User: The target is the copper chaperone CopZ from Bacillota: MTKKIYIEGMTCNHCAKAVENALKGLHGVMSASVNLAEKYAVVELHHPIEDEKFVAAVDDAGYKVVKIE

The starting binder is a nanobody: EVQLVESGGGLVQPGGSLRLSCAASGFTVYEYTMGWFRQAPGQEREFVALIFRRTRVTNYSDSAKGRFTISRDNAKNTVYLQMNSLKPEDTGVYFCAARSRSRNTNSRESWQYWGQGTQVTVSS

Backbone model:
């Protein structure tokens, strides 16, 4: 199961790494990969995760979720 | 002056429960991501649980999931860790910690404030 999370404020590879680490820290996330050019992250999930968890983790890392699909 | 003061530690038998408290002063616990860490002798400090700033959204280590619950009482400016089904492996000093949101740091483990710790011992 995958989700695509659009994130504003990521401007460099360091920013992308911080977001990947924040998302990987959530229970149920198998992997997280940021596409910096397109400004989104793709997460692979063991089970469904509430969108609010992604929003909280990205906010805590210093960035903002725009949309999740 | 910022302070975090932990309490509620003690000696408990395997399968028992403890509730740790972390009273904060000098800042508002609602505005910070609050967490609990633990350290056994000779081991590195390890993450246990956190509650994200301005939310009730939580995250747990694999060892804590299903057994521990972190919560925040904004009126008392206090954070709790309810620990159930305790095991000898849970023995250690438990630290309360706080971090603010930061756009210029890449580490979600850059915790700004730390308490002095409270001892939890799980032994038959």

Where do they meet?

Model: The site spans two helical stretches of the target, around Ala18 to Gly25 and Glu52 to Ala61, and the adjoining loops. Binder Phe52, in CDR2, rests on a largely nonpolar patch, while binder Arg53, Arg99 and Arg101 pair with target aspartates. Numbering is sequential along each chain and follows no antibody scheme. All structures and outcomes here are computed predictions, not laboratory measurements.

User: Do the substitutions R53L and N106T make the binder less sticky?

Model: Yes, it is predicted to be less sticky. Leucine cannot keep binder Arg53's salt bridge to target Asp59, and the mutant has no reliable placement. Binder Asn106 has no steady contact, so the lost charge is the likelier cause. The start remains the baseline, the best design so far, on which each mutant is built.

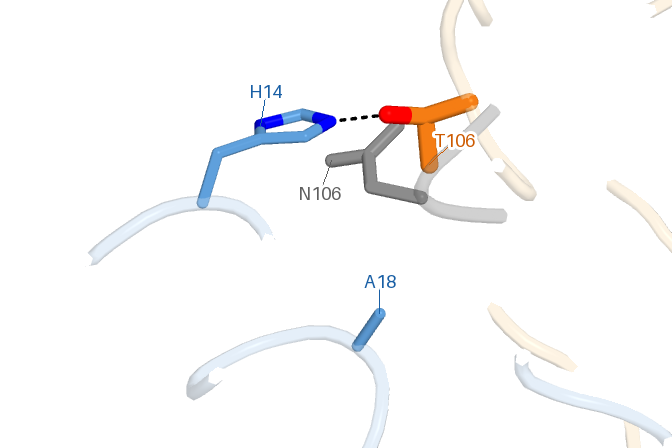
N106T is shown with target His14 and Ala18, with the old side chain gray, the new one orange and target residues blue. In every panel, a dashed line is a polar contact in that particular model; some don't hold up in repeat predictions, and the text doesn't count them.

User: What does T58Y do to affinity?

Model: It reduces predicted affinity. Binder Thr58 hydrogen-bonds to target Lys53 through its backbone. Tyrosine has the same backbone atoms, yet no clear binding mode emerges, so its bulk may disturb the local fit.

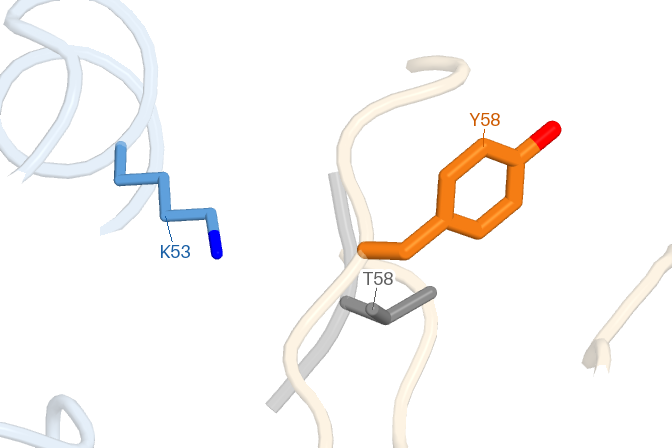
T58Y is shown with target Lys53.

User: Are F52L and R99K likely to reinforce the interaction?

Model: No, they are predicted to undermine it, leaving the docking uncertain. Binder Phe52 lies against target Leu26, Ala56, Ala57 and Asp60, and binder Arg99 forms a salt bridge with that aspartate. Leucine keeps the nonpolar character and lysine the charge, which suggests that shape matters at one or both positions.

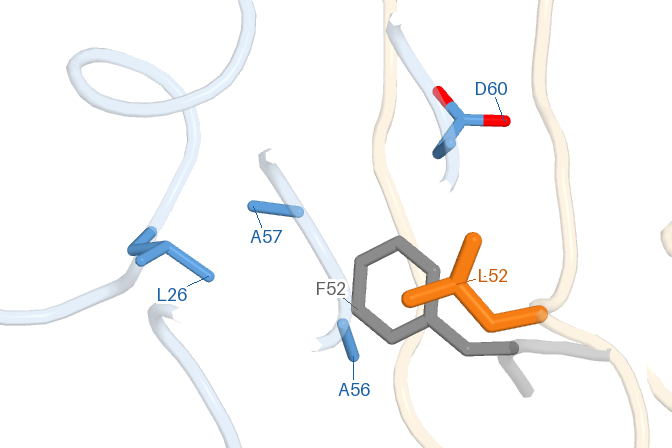
F52L is shown with target Leu26, Ala56, Ala57 and Asp60.

User: Judge the F52W mutant: does binding drop?

Model: Yes, predicted binding drops. Tryptophan is still aromatic, but its larger ring may not fit where binder Phe52 sits, and the model cannot place this mutant with confidence.

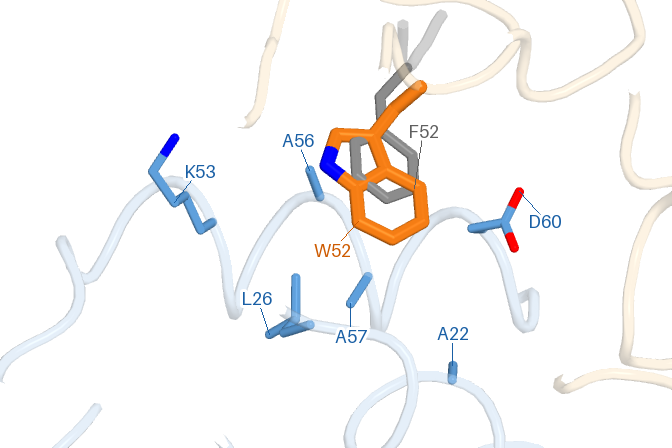
F52W is shown with target Ala22, Leu26, Lys53, Ala56, Ala57 and Asp60.

User: Would R101K with R108K hurt the binder's grip?

Model: No, binding is expected to hold about steady. Binder Arg101 touches target Gly62 and holds target Asp59 by a salt bridge and a hydrogen bond to its backbone. Binder Lys101 has no steady contact, nor does either residue at 108. The mutant sits differently, which may offset the loss. The baseline stays.

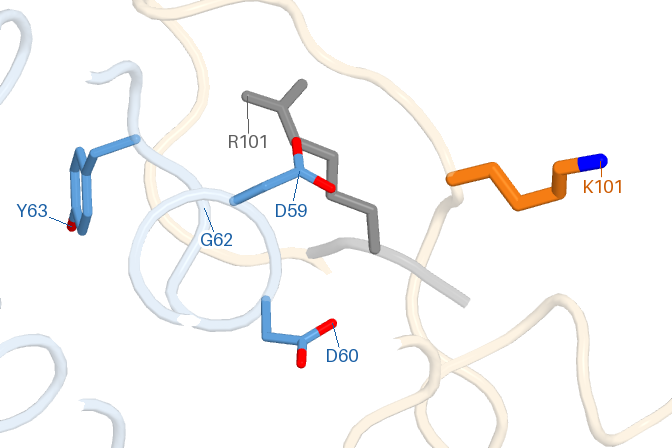
R101K is shown with target Asp59, Asp60, Gly62 and Tyr63.

User: T33I: keep or toss?

Model: Toss; modelled binding worsens. Binder Thr33, in CDR1, hydrogen-bonds to target Asp60. Isoleucine has no hydroxyl to offer that carboxylate, which may be why no dependable complex appears.

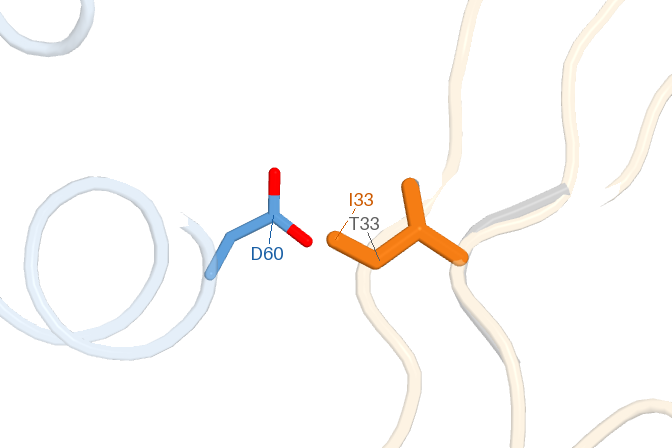
T33I is overlaid on the baseline pose beside target Asp60.

User: Does F52H make the binder less sticky?

Model: Yes, it is less sticky in the prediction, with no settled position. Histidine is smaller and more polar than binder Phe52, and probably covers the target's leucine and alanines less well.

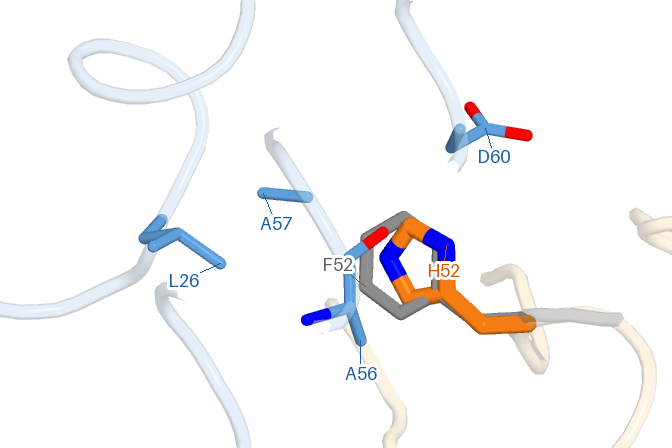
F52H is overlaid on the baseline pose with target Leu26, Ala56, Ala57 and Asp60.

User: How does N59V affect affinity?

Model: It lowers computed affinity. Binder Asn59 touches target Leu26 and hydrogen-bonds to the backbone of target Gly25 and His27. Valine's side chain cannot make those bonds, a plausible reason its placement is unresolved.

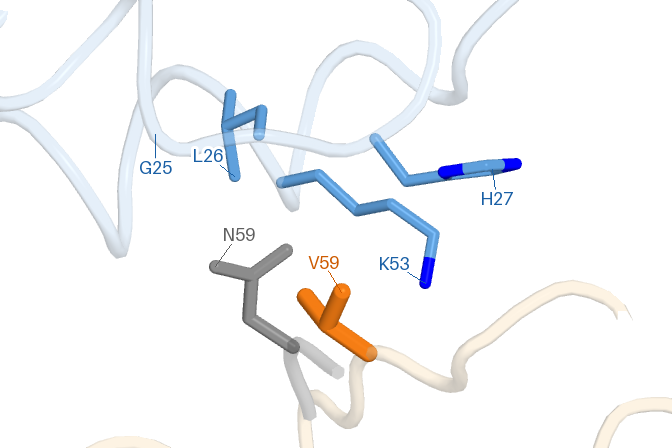
N59V is shown with target Gly25, Leu26, His27 and Lys53.

User: Is the interaction likely to be reinforced by V57I and N59D?

Model: Yes, it is predicted to be reinforced, and this mutant becomes the baseline. Binder Ile57 touches target Glu52, Lys53 and Ala56, as valine does. Binder Asp59 gives up the bond to target Gly25, keeps the one to the His27 backbone and adds a salt bridge to target Lys53. Both it and binder Asp62 now lean on target His27. The charge pair may explain the gain, but neither substitution is tested alone.

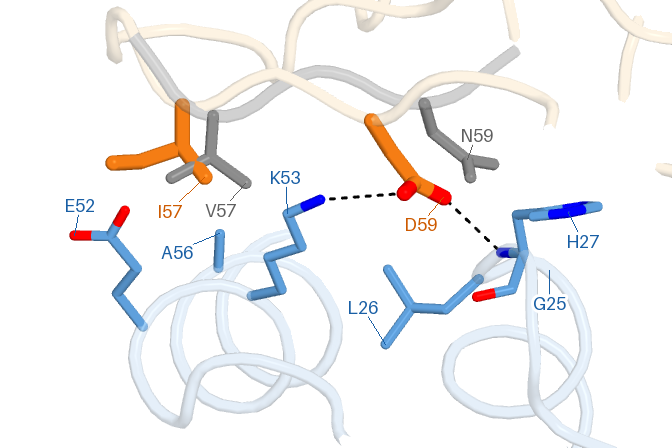
N59D and V57I are shown with target Gly25, Leu26, His27, Glu52, Lys53 and Ala56.

User: Judge F52N with D59Q: does binding drop?

Model: Yes, predicted binding drops sharply, and no credible arrangement remains. The binder loses both the ring over the nonpolar patch and the charge that pairs with target Lys53. Either loss could contribute.

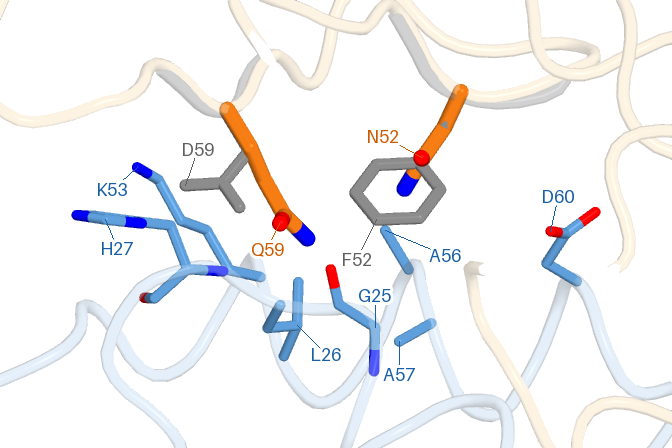
F52N and D59Q are overlaid on the baseline pose with target Gly25, Leu26, His27, Lys53, Ala56, Ala57 and Asp60.

User: Would F52Y with N106D hurt the grip?

Model: Yes, the pair is expected to weaken it. Tyrosine adds a hydroxyl where binder Phe52 meets mostly nonpolar surface, while binder Asn106 only grazes target Lys17. That points tentatively to the hydroxyl, though the mutant's geometry is too uncertain to tell.

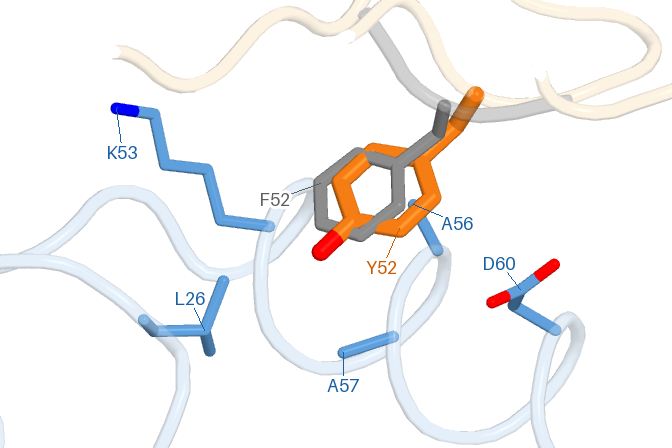
F52Y is shown with target Leu26, Lys53, Ala56, Ala57 and Asp60.

User: F52L, R53F, R103H and R108M together: keep or toss?

Model: Toss; computed binding is far worse, with no trustworthy docking. Besides the Phe52 ring, the binder loses three arginines: Arg53 brushes target Asp59 and Asp60, Arg103 contacts target Gly62 and Tyr63, and Arg108 rests on target Asn21. Poorer packing and less positive charge near the target's acids may both matter.

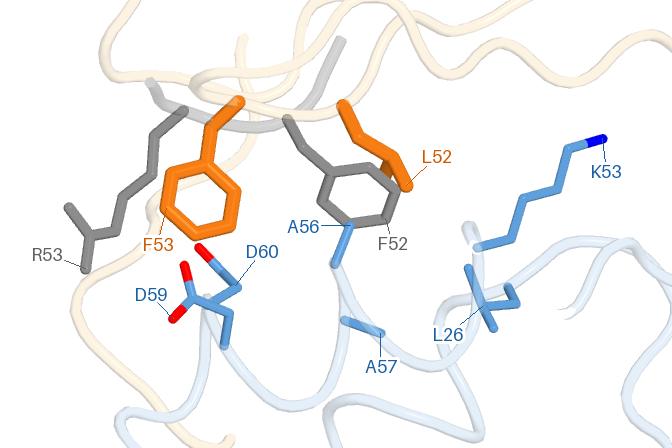
F52L and R53F are shown with target Leu26, Lys53, Ala56, Ala57, Asp59 and Asp60.

User: With D59W, does the binder become less sticky?

Model: Yes, it is predicted to be far less sticky, and it finds no convincing seat. Binder Asp59 links the target's His27 backbone and Lys53. Tryptophan cannot form the salt bridge and probably crowds the loop.

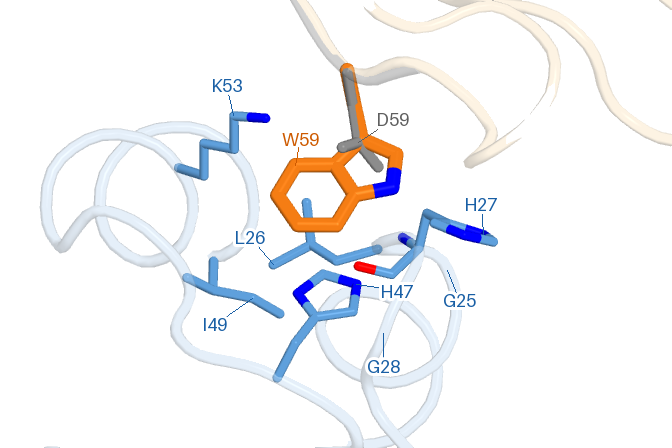
D59W is overlaid on the baseline pose with target Gly25 to Gly28, His47, Ile49 and Lys53.

User: What does S102G do to affinity?

Model: It raises predicted affinity and joins the baseline. Binder Ser102, in CDR3, only skims target Ala18, Asp60 and Ala61, whereas Gly102 makes a backbone-to-backbone hydrogen bond with target Asp60. Glycine's small size and flexibility may let the loop approach more closely. The binder shifts, and its Arg103 lets go of target Gly62.

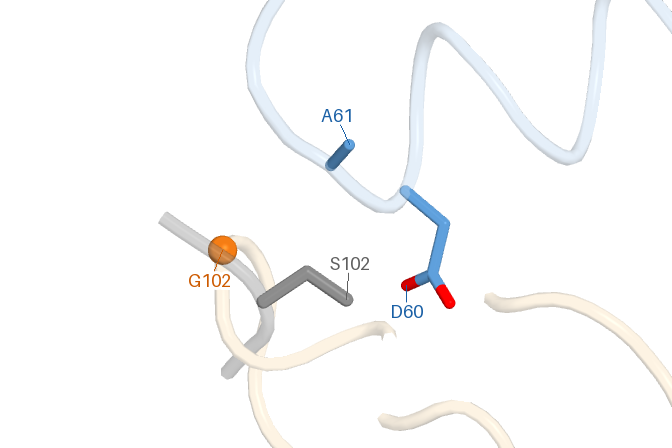
S102G is shown with target Asp60 and Ala61.

User: Is N104G likely to reinforce the interaction?

Model: Yes, the modelled interaction strengthens, so this is carried forward too. Binder Asn104 lies against target Ala22 and Ala61, while Gly104 bonds backbone to backbone with that Ala22. Removing the side chain seems to let the main chain reach the helix. Meanwhile, binder Lys65 replaces binder Asp62 against target His27.

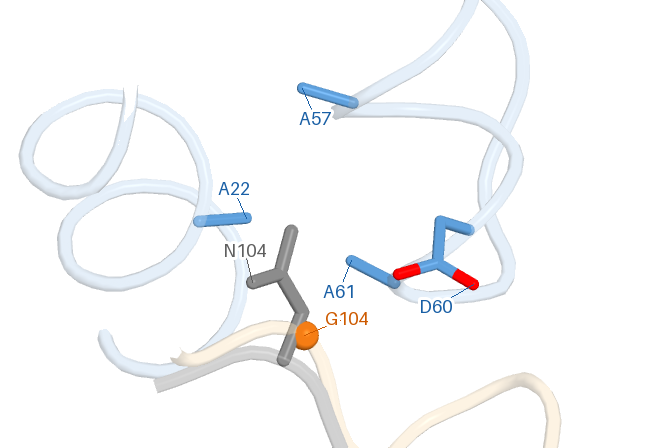
N104G is shown with target Ala22, Ala57, Asp60 and Ala61.

User: Judge T33A with S100E: does binding drop?

Model: Yes, it drops in the prediction. Binder Thr33's hydrogen bond to target Asp60 dwindles to a faint touch with alanine, and neither residue at binder position 100 makes steady contact. The missing hydroxyl fits the T33I result, although added negative charge could also hurt.

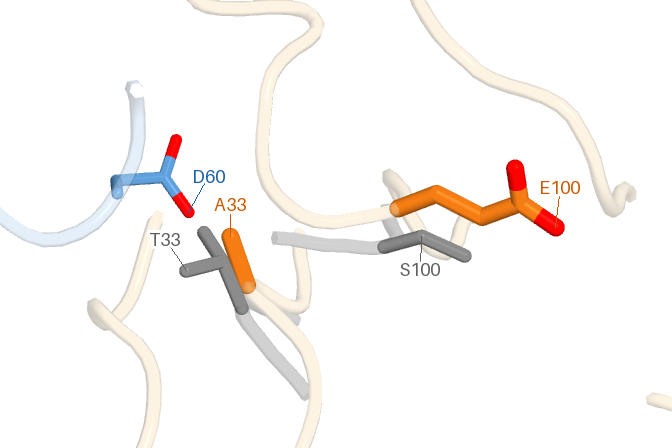
T33A and S100E are shown with target Asp60.

User: Would I57Y, D59E, S100M and R103D together hurt the grip?

Model: No, they are predicted to improve it, and all four enter the baseline. Binder Tyr57 keeps contact with target Glu52 and Lys53, leaves Ala56 and hydrogen-bonds to target Glu50. Binder Glu59 retains aspartate's contacts, adding a hydrogen bond to target His27 and packing against target Lys53. Binder Met100 and Asp103 make only glancing contacts, and binder Arg101 loses its bonds to target Asp59. Positions 57 and 59 look most relevant, but this mutant cannot separate their effects.

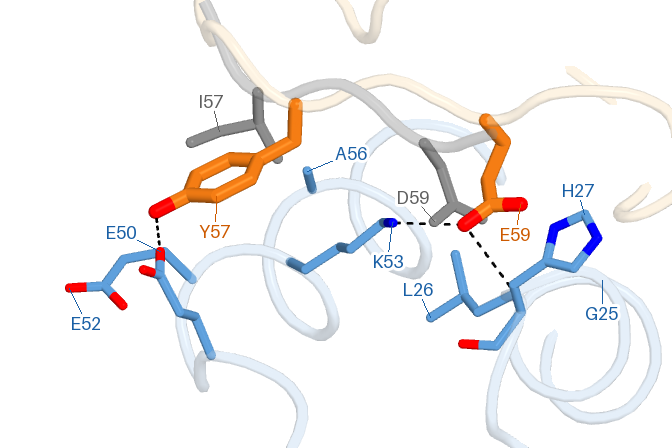
D59E and I57Y are shown with target Gly25, Leu26, His27, Glu50, Glu52, Lys53 and Ala56.

User: G104L: keep or toss?

Model: Toss; predicted binding worsens greatly. Binder Leu104 touches target Ala18 but loses glycine's backbone bond to target Ala22, again suggesting that a side chain gets in the way. Hydrogen bonds gained from binder Lys65 to target His27 and from binder Arg101 to target Asp59 do not compensate.

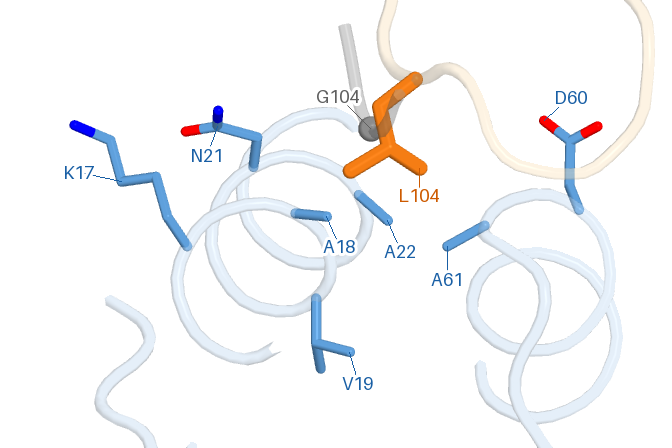
G104L is shown with target Lys17, Ala18, Val19, Asn21, Ala22, Asp60 and Ala61.

User: Does E59D leave the binder less sticky?

Model: Yes, it is modelled as far less sticky. Binder Asp59 keeps only the bond to the target's His27 backbone, losing glutamate's packing, second hydrogen bond and salt bridge to target Lys53. Aspartate does form that bridge in earlier baselines, so the need for glutamate's extra reach probably depends on the surrounding substitutions.

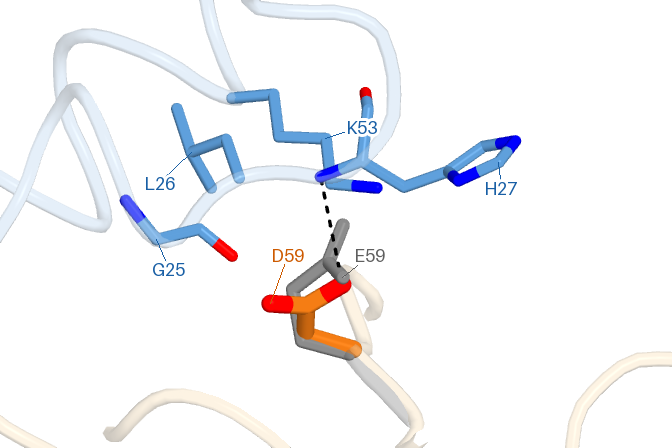
E59D is shown with target Gly25, Leu26, His27 and Lys53.

User: Which design ranks best overall?

Model: The one carrying V57Y, N59E, S100M, S102G, R103D and N104G relative to the start. It is predicted to bind far better, with a confidently modelled interface: EVQLVESGGGLVQPGGSLRLSCAASGFTVYEYTMGWFRQAPGQEREFVALIFRRTRYTEYSDSAKGRFTISRDNAKNTVYLQMNSLKPEDTGVYFCAARMRGDGTNSRESWQYWGQGTQVTVSS

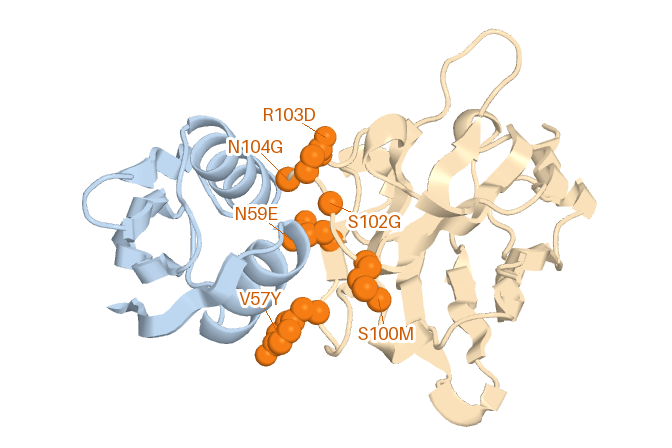
The whole complex is shown with the target pale blue, the binder pale orange and side chains that differ from the start as orange spheres.

User: What does this target want from a binder?

Model: In CDR2, the predictions favor phenylalanine at 52 over target Leu26, Ala56 and Ala57, and an acid at 59 that reaches both target His27 and Lys53, which in this design means glutamate. Tyrosine at 57 adds a bond to target Glu50, though its own contribution is untested.

They also favor surrounding target Asp60 with the binder's Thr33 hydroxyl, Arg99 charge and Gly102 backbone, and keeping glycine at 104 so that CDR3 can bond to target Ala22. Binder Arg101's salt bridge appears dispensable.

The binder changes to avoid, by these predictions, are replacing Phe52 even with another ring, removing the hydroxyl at 33, putting a nonpolar residue at 59, and adding bulk at 58 or 104.